# Substitutions in a minibinder directed at UPF0102 protein FJ311_13250

The target is UPF0102 protein FJ311_13250, from Rhodospirillales.

Target sequence: MSGRAAELVALLLLTLKGYRVLARRFSIGAGTGAGEVDVIARRGHTLAFVEVKSRPDLNTAAESIRPDQRRRIARAADAFVAKRPGLRDCQVRFDAILVAPGRWPRHVPNAWRADE

Starting minibinder sequence: RNEEAEEELLEFLESLKEFWKEDFGDEGKELFDKLIEGVKEYLKSGDKEGVKKVFEEFFEKMKDYNPFFDEEDFEEFFEIFLEFVEEFYEEDRQ

This is the structural model for those sequences.
């Protein structure tokens, strides 16, 4: 499954769950890897920064998100909120969406915390 | 023969009803109920055109909330959805 296909599945899943998608493939540092996140979505007072992954096992996938990737997503989250004061009162959440052929995608809310 | 996968899909969709009612009122609930019924009918009959129309109606109503979906994205998504469901019914997987 292509990265675009997995991203489209994640966007659909979030839409079906009532999220408003605010951004796709958000990055800072002009592709230097300073900060990036696959999808940014909001529902009510929750602002979710979502990483999309292909994995056969949901528990393993959530635990396999590496610390340097978590830091990059956290930096992207800080940058996104910094320029959008209307989002400063939202609860920031870091989620995973797990995609595999032959299975319906799984949204894992609160898959990790920003702290290191 | 993959009834567990069918139940998983339908349970997922049913679990979303409360979110849709809370956020979009009775109109949202009706729209989502129609989506669920269209999926159920597709699982029974294989009517791809019928379920596609239900998804089209759903996304047309939701386009103001997710402006990143265009018609090309919808067509690609719908093909992916069909692939997922077809894998429910394959007897042998590679």
């Amino acid at each position: 499954m292509s990265g675009r296909a997995a991203e489209l599945v994640a966007l659909l899943l979030l839409t079906l769950k009532g999220y408003r998608v605010l951004a796709r493939r958000f990055s800072i540092g002009a592709g230097t890897g300073a900060g990036e996140v696959d999808v940014i979505a909001r529902r009510g007072h929750t602002l979710a920064f979502v990483e999309v992954k292909s994995r056969p096992d949901l528990n393993t996938a959530a635990e396999s998100i590496r610390p340097d990737q978590r830091r990059r997503i956290a930096r992207a989250a800080d940058a996104f909120v910094a320029k959008r004061p209307g989002l400063r009162d939202c609860q920031v959440r870091f989620d995973a969406i797990l995609v595999a052929p032959g299975r319906w995608p799984r949204h894992v809310p609160n898959a990790w915390r920003a702290d290191e | 023969r993959n009834e567990e996968a069918e139940e998983e899909l339908l349970e997922f969709l049913e679990s979303l009803k409360e979110f849709w009612k809370e956020d979009f009122g009775d109109e949202g609930k009706e729209l989502f109920d129609k989506l669920i019924e269209g999926v159920k009918e597709y699982l029974k009959s294989g009517d791809k055109e019928g379920v596609k129309k239900v998804f089209e109606e759903f996304f047309e109503k939701m386009k103001d909330y997710n402006p990143f979906f265009d018609e090309e994205d919808f067509e690609e998504f719908f093909e992916i959805f069909l692939e997922f469901v077809e894998e429910f019914y394959e007897e042998d997987r590679q």

All structures and outcomes described here are computed predictions, and none has been measured experimentally.

1. With Phe19→Asn in helix 1 and Glu87→Ala in helix 4, the binder is level with the starting design by the score. Phe19 lies against target Lys17 and Arg43, which Asn19 only grazes. Ala87 gives up the glutamate's packing on target Pro101 and its hydrogen bond to the Gly102 backbone. These contacts seem dispensable at this stage, and the starting design remains the running best.

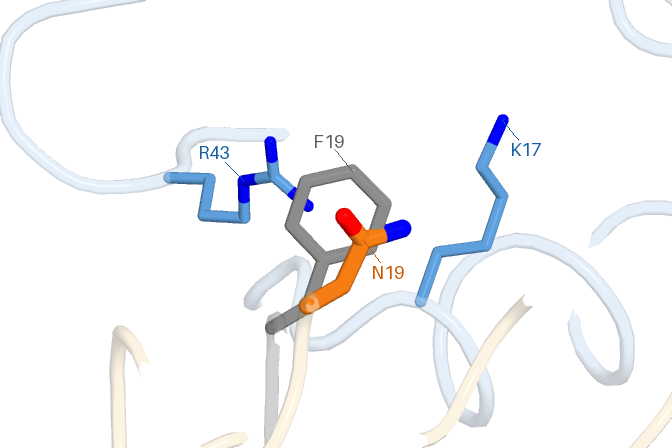
Phe19→Asn, with the old side chain in gray, the new one in orange, and target Lys17 and Arg43 in blue. Here and below, any dashes link polar atoms that lie close in one sampled model; some don't hold up in repeat predictions, and the text doesn't count them.

2. Glu76→Gln and Phe84→His, both in helix 4, give a variant that is inferior by the score. In the running best, Glu76 forms a salt bridge with target Arg4 and touches Leu8, while Phe84 covers target Met1 and Val9. Losing a charge and some nonpolar surface could each matter, but the variant is placed too uncertainly to tell. Neither substitution is kept.

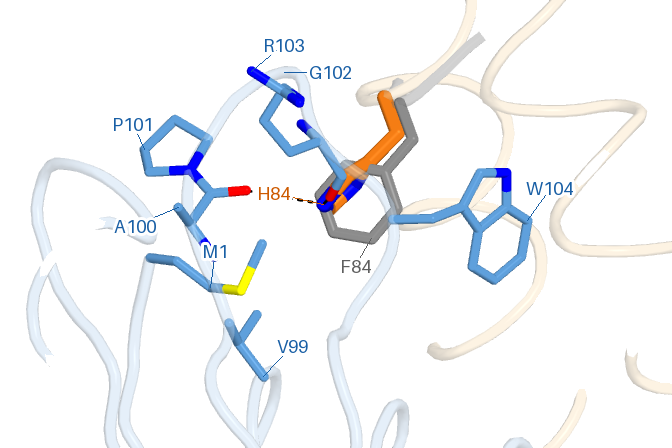
Phe84→His beside target Met1 and the stretch from Val99 to Trp104.

3. Pairing Gly50→Ala in helix 3 with Phe84→Ala is inferior by the score, and the pair is dropped. Gly50 has no stable contact with the target, whereas alanine at 84 removes the ring that meets target Met1 and Val9. That loss is the likelier cause, though the variant has no reliable binding geometry to confirm it.

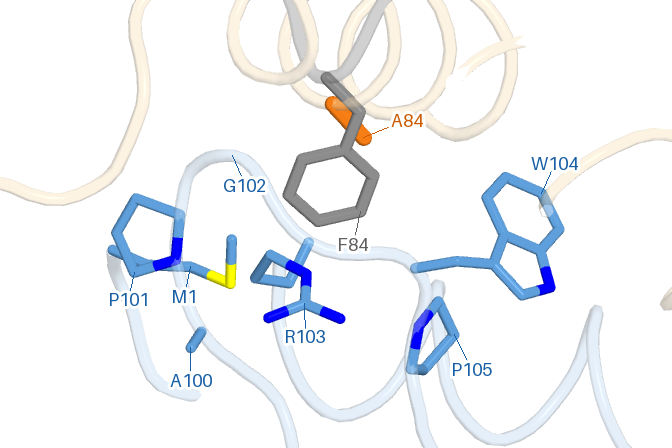
Phe84→Ala, overlaid on the earlier design's pose, with target Met1 and Ala100 to Pro105.

4. Phe69→Trp, in the loop before helix 4, and Phe77→Met, within that helix, leave the score essentially unchanged. Trp69 loses the phenylalanine's contact with target Leu11, while position 77 moves from target Leu12 to Leu8 and Leu11. The binder shifts, so that its Trp20 packs against target Thr15 and hydrogen-bonds to that residue's backbone, and its Phe55 reaches target Leu12. Gains and losses may cancel, and the running best stands.

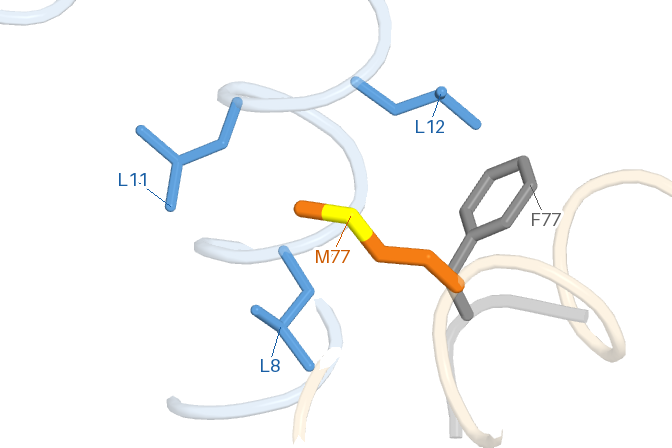
Phe77→Met with target Leu8, Leu11 and Leu12.

5. The variant carrying Tyr65→Phe in helix 3 and Glu76→Leu is comparable to the running best by the score and is not adopted. Tyr65, which loses its hydroxyl, only brushes target Arg20 and Val21. Leucine cannot preserve the salt bridge from Glu76 to target Arg4, which suggests that the bridge is not essential here, although the new contacts cannot be assigned.

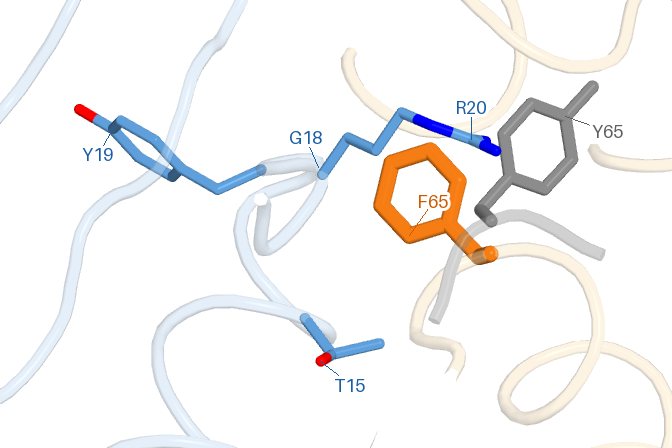
Tyr65→Phe near target Thr15, Gly18, Tyr19 and Arg20.

6. Phe59→Asn in helix 3 and Phe81→Trp in helix 4 make no appreciable difference to the score. The original rings rest on target Leu12 and Trp104, respectively. One position becomes small and polar and the other bulkier, but the model does not settle on an arrangement that shows how either is accommodated. Both phenylalanines stay.

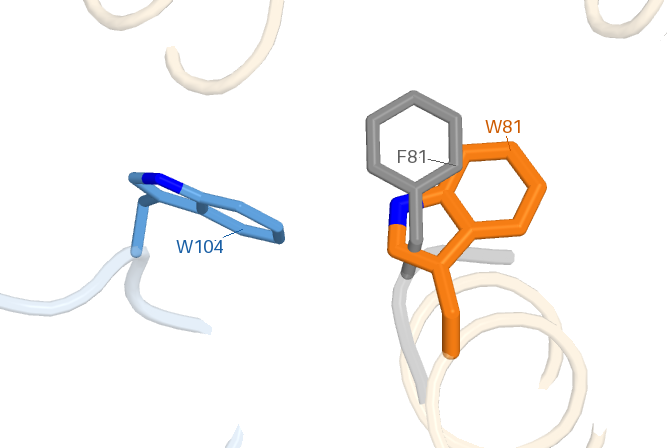
Phe81→Trp beside target Trp104.

7. Within helix 1, Phe12→Tyr and Glu22→Lys produce a variant on a par with the running best, which is retained. Phe12 sits against target Leu13 and Trp104, and Glu22 has no persistent partner on the target. Keeping the ring and reversing a charge outside the interface may both be mild changes, but the variant's position is uncertain.

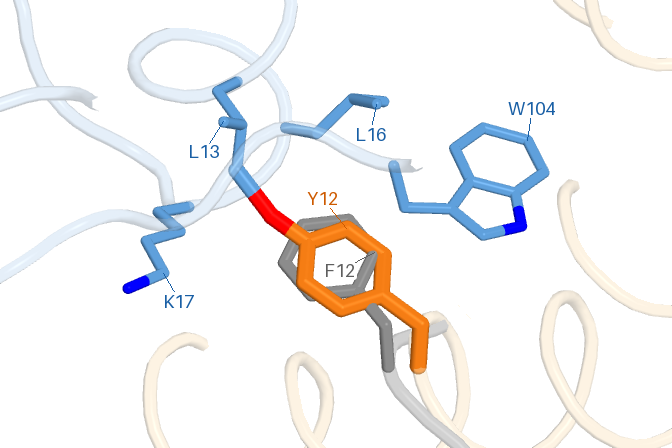
Phe12→Tyr among target Leu13, Leu16, Lys17 and Trp104.

8. Combining Phe12→Ile with Glu87→Tyr leaves the score about where it was, and neither is carried forward. The first removes the ring facing target Leu13 and Trp104. The second replaces the carboxylate that hydrogen-bonds to the backbone of target Gly102. Without a dependable model of the complex, the contacts do not explain this tolerance.

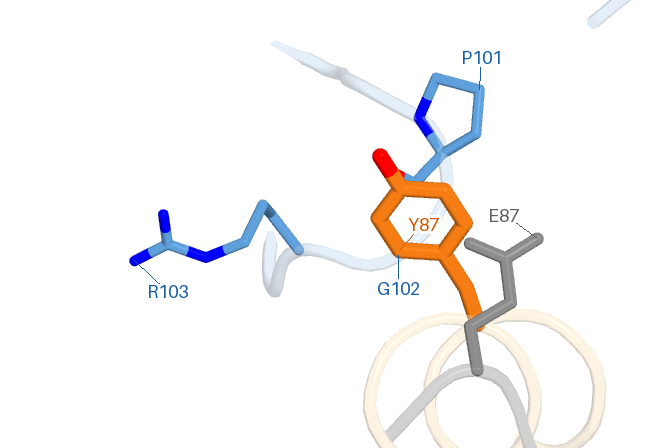
Glu87→Tyr, superimposed on the earlier design's pose, with target Pro101, Gly102 and Arg103.

9. Leu16→Gln and Asp23→Lys, both in helix 1, are together far superior by the score and define the new running best. Binder Leu16 touches target Leu16 and Lys17, whereas Gln16 keeps only Lys17. Position 23 makes no lasting contact in either form. Elsewhere, binder Trp20 and Tyr65 gain packing on target Gly18, and binder Phe55 on target Leu12. A polar amide may suit the lysine's surroundings better than leucine does, but its effect cannot be separated from the charge reversal at 23.

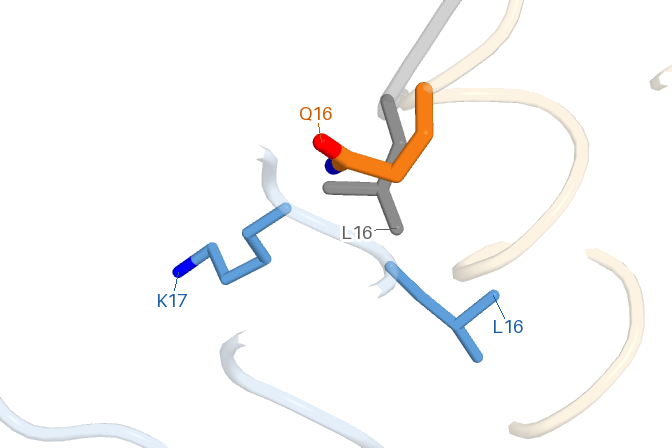
Binder Leu16→Gln with target Leu16 and Lys17.

10. Adding Met62→Val in helix 3 and Phe77→Leu yields a variant superior by the score, and both are kept. Neither residue at 62 engages the target steadily. Phe77, by now against target Leu8 and Leu11, gives way to a leucine against Leu11 and Leu12. Binder Phe55 and Phe59 leave target Leu12, while binder Glu76 gains a salt bridge to target Arg24. The smaller side chains may let helix 4 settle more comfortably on this leucine-rich surface.

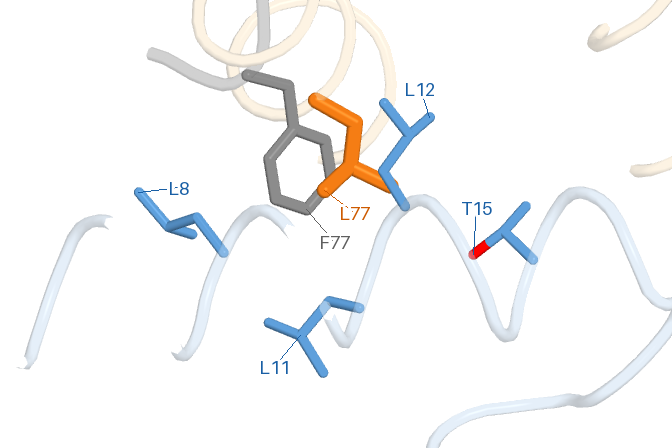
Phe77→Leu with target Leu8, Leu11, Leu12 and Thr15.

11. The helix 1 substitutions Leu9→Gln and Phe19→Lys prove inferior by the score and are discarded. Leu9 packs against target Trp104, but Gln9 merely skims Arg103. Lys19 puts a positive charge near target Arg43, where the phenylalanine lay against Gly18 and Arg43. As the binder moves, its Glu8 loses the salt bridge to target Arg103. Repulsion and lost packing plausibly outweigh the new contacts made by binder Leu13 and Val62.

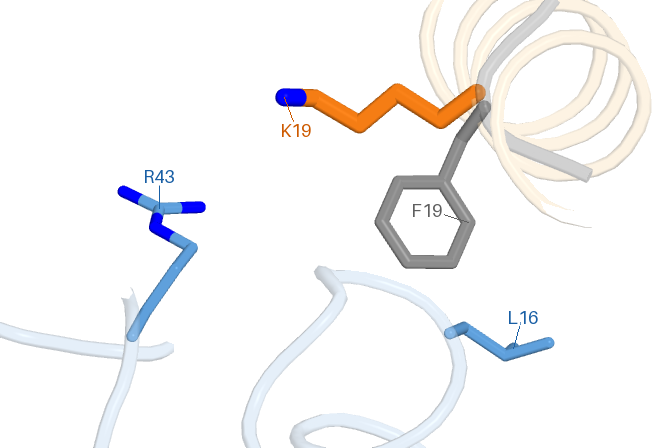
Phe19→Lys near target Leu16 and Arg43, with the old binder laid onto the new pose.

12. In helix 4, Asp73→Leu with Phe88→Met is superior by the score and becomes the running best. Asp73 no longer holds its initial salt bridges to target Arg4 and Arg24, and Leu73 lightly touches target Leu11. Met88 has less contact with target Gly102 than the ring had. Binder Phe19 gains target Lys17, while binder Phe84 loses target Met1 and Val9. Removing an unpaired charge beside a nonpolar patch may help, but the contacts offer no clear explanation.

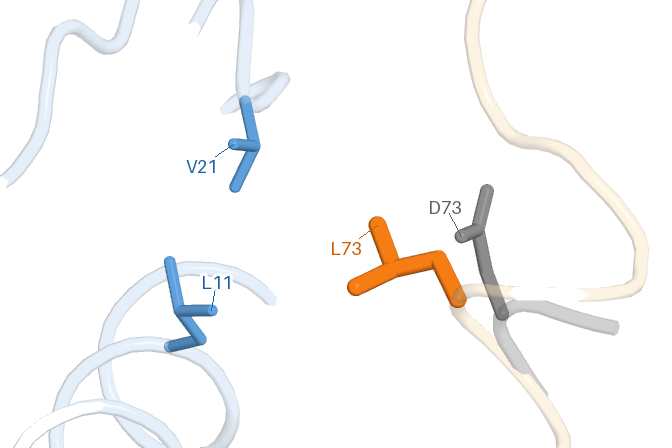
Asp73→Leu with target Leu11 and Val21.

13. Leu73→Phe and Leu77→Ile, a helical turn apart, give an equivalent score. Phe73 packs more fully on target Leu11, Ile77 preserves the contacts with target Leu11 and Leu12, and binder Glu8 regains a hydrogen bond to the backbone of target Trp104. The patch appears to accept several nonpolar shapes without rewarding extra bulk. The running best keeps both leucines.

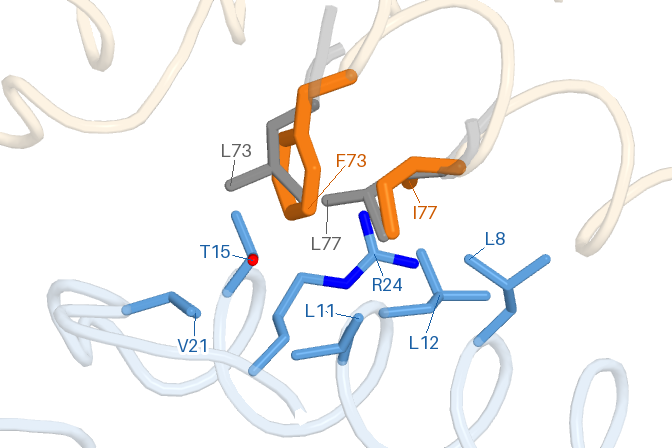
Leu77→Ile and Leu73→Phe with target Leu8, Leu11, Leu12, Thr15, Val21 and Arg24.

14. With Phe69→Ile in the loop and Phe84→Gln in helix 4, the variant is superior by the score and takes over as the running best. Ile69 loosens the contact with target Thr15, while nearby binder Asn66 gains hydrogen bonds to the backbone of target Tyr19 and Val21. Position 84 trades packing on target Arg103 and Trp104 for contact with Val9 and a hydrogen bond to the Arg103 backbone, and binder Phe81 now reaches target Trp104. Glutamine may offer a reach and bonding geometry that histidine and alanine lack, although those were tried in a different background and the loop change could contribute as much.

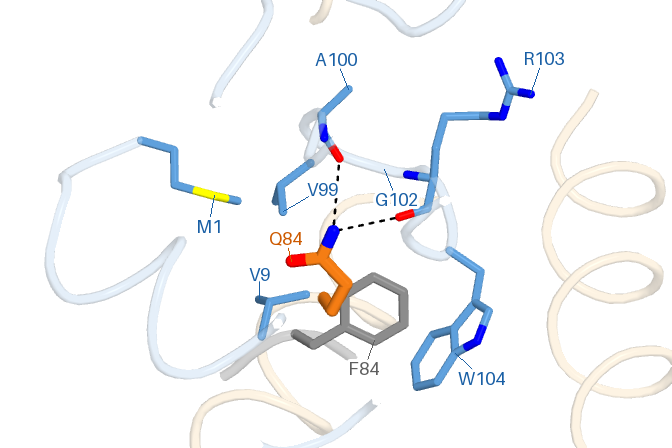
Phe84→Gln with target Met1, Val9 and loop residues including Arg103 and Trp104.

15. Phe19→Asn and the loop substitution Phe68→Leu roughly match the running best by the score and are not retained. Asn19 exchanges packing on target Gly18 and Arg43 for glancing contact with Lys17 and Arg43. Phe68 spans the target strand from Val21 to Arg24, whereas leucine covers only Val21 and Leu22. New packing of binder Phe58 on target Leu16, and of binder Ile69 on target Thr15, may compensate.

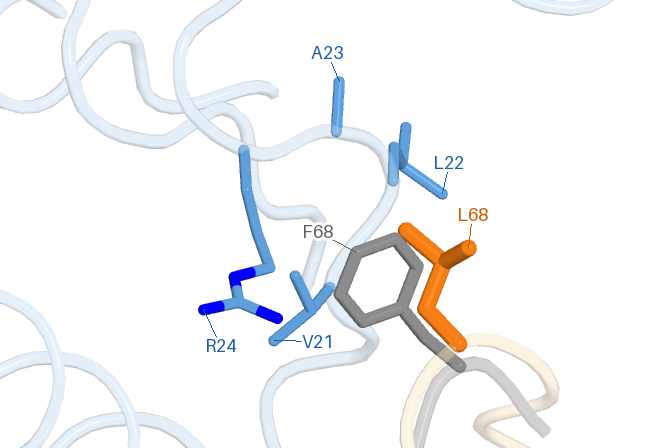
Phe68→Leu along target Val21, Leu22, Ala23 and Arg24.

16. Phe12→Ile together with Val62→Ala is inferior by the score, so the running best stands. Phe12 contacts target Leu13, Leu16, Lys17 and Trp104, of which isoleucine retains only Leu13. Ala62 loses a marginal contact with target Thr15, and binder Trp20 no longer packs on target Leu16. The ring's breadth probably matters in this background, although isoleucine was tolerated in variant 8 and Ala62 may share the cost.

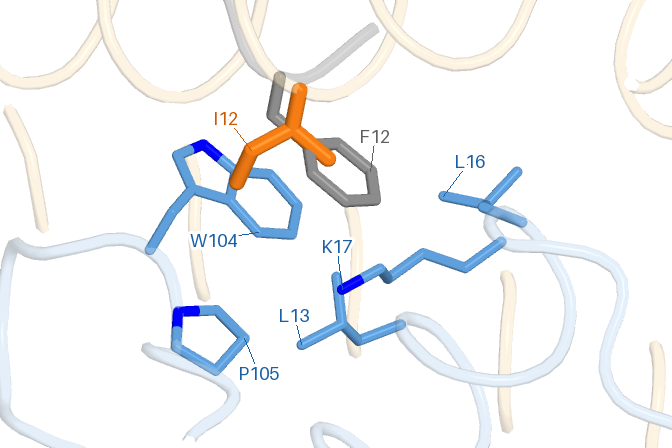
Phe12→Ile with target Leu13, Leu16, Lys17, Trp104 and Pro105.

17. Phe19→Tyr in helix 1 and Ile80→Leu in helix 4 make the design inferior by the score and are set aside. Tyr19 adds target Lys17 to the existing contacts with Gly18 and Arg43, and Leu80 meets target Ala5, Leu8 and Val9 just as isoleucine does. The cost may lie with other binder residues, since Tyr65, Glu76 and Leu77 lose their packing on target Gly18, Leu8 and Leu11, respectively.

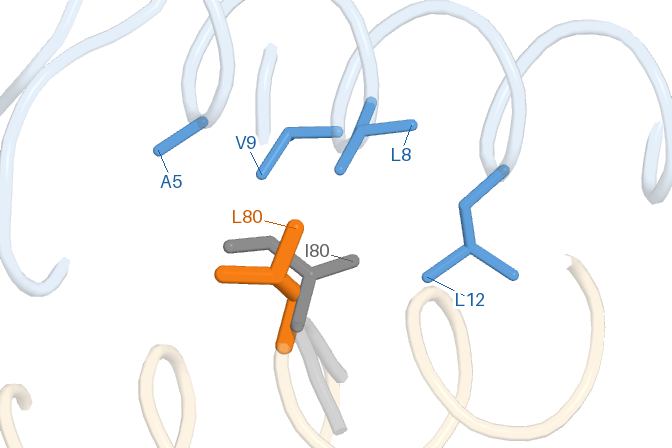
Ile80→Leu with target Ala5, Leu8, Val9 and Leu12.

18. A variant with Leu13→Phe and Gln16→Leu in helix 1 is inferior by the score and is not kept. Binder Leu13 scarcely reaches target Leu16, and Gln16 rests on target Lys17. In the variant, binder Phe13, Leu16 and Phe58 all pack on target Leu16, and the Lys17 contact persists. The added packing does not explain the decline. The result agrees with variant 9 in suggesting a preference for glutamine at 16, though neither isolates it.

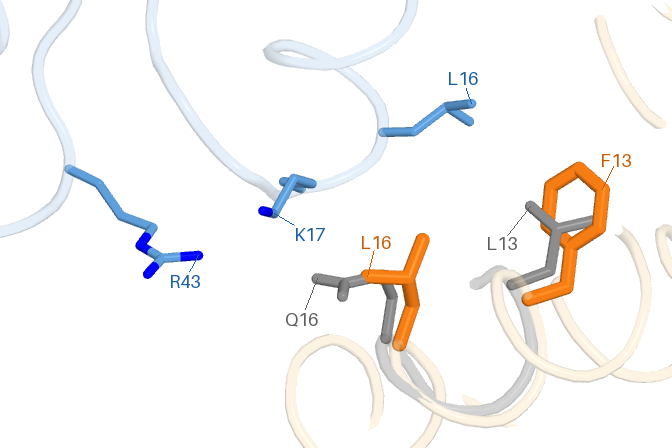
Binder Gln16→Leu and Leu13→Phe with target Leu16, Lys17 and Arg43.

19. Glu76→Pro and Phe81→Arg in helix 4 give a variant far inferior by the score, and both are rejected. Glu76 pairs with target Arg4 and touches Leu8, while Phe81 lies against target Leu12 and Trp104. No trustworthy placement emerges for the variant. Proline probably disturbs the helix as well as removing the salt bridge, and arginine would bring a charge into a nonpolar site.

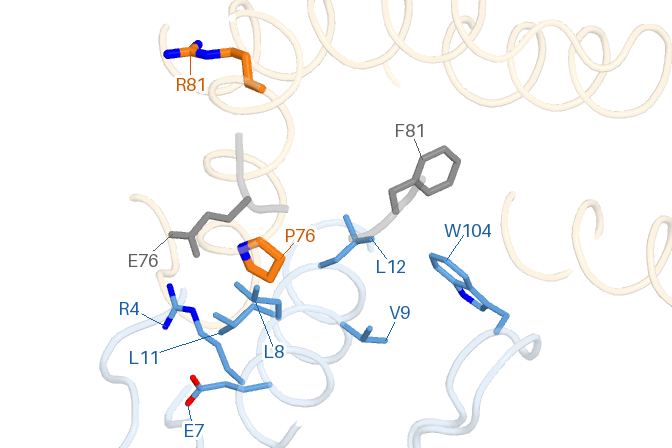
Glu76→Pro and Phe81→Arg, overlaid on the earlier design's pose, with target residues including Arg4, Leu8, Leu12 and Trp104.

The overall best is variant 14, which is far superior to the starting design by the score and has a confidently predicted interface. It carries Leu16→Gln, Asp23→Lys, Met62→Val, Phe69→Ile, Asp73→Leu, Phe77→Leu, Phe84→Gln and Phe88→Met.

Final sequence: RNEEAEEELLEFLESQKEFWKEKFGDEGKELFDKLIEGVKEYLKSGDKEGVKKVFEEFFEKVKDYNPFIDEELFEELFEIFLEQVEEMYEEDRQ

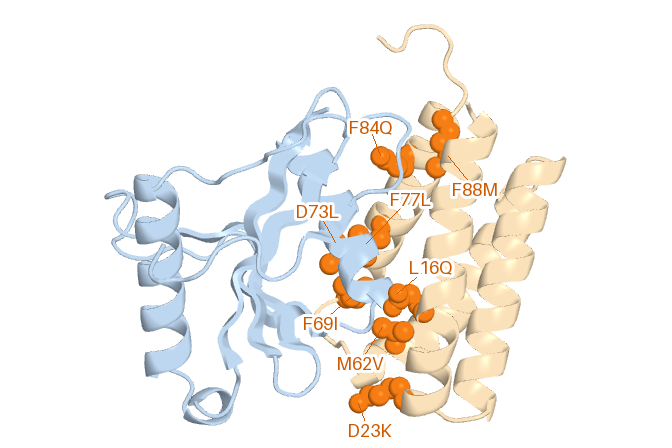
The whole final complex, with the target in pale blue, the binder in pale orange and the side chains that differ from the start as orange spheres.

The predictions favor a binder that covers the target's nonpolar helix face, from Ala5 to Leu16, together with its Trp104. Binder helix 4 supplies aliphatic side chains at 77 and 80 and a ring at 81. Helix 1 supplies Leu9, a broad ring at 12, and Trp20, which also hydrogen-bonds to the target backbone. Binder Phe68 extends the cover along the target strand, though leucine appears tolerated there.

Around this core, the predictions favor polar side chains: binder Gln16 beside target Lys17, binder Tyr65, Asn66, Gln84 and Glu87 bonded to the target backbone, and binder Glu8 and Glu76 opposite target Arg103 and Arg4. They disfavor variants with a positive charge at binder position 19 or 81, proline within helix 4, reduced nonpolar cover at 9 or 12, or more hydrophobic residues at 13 and 16. Even the conservative pairing of Tyr19 with Leu80 is disfavored. Because every variant changes two positions, each single-residue preference remains an inference.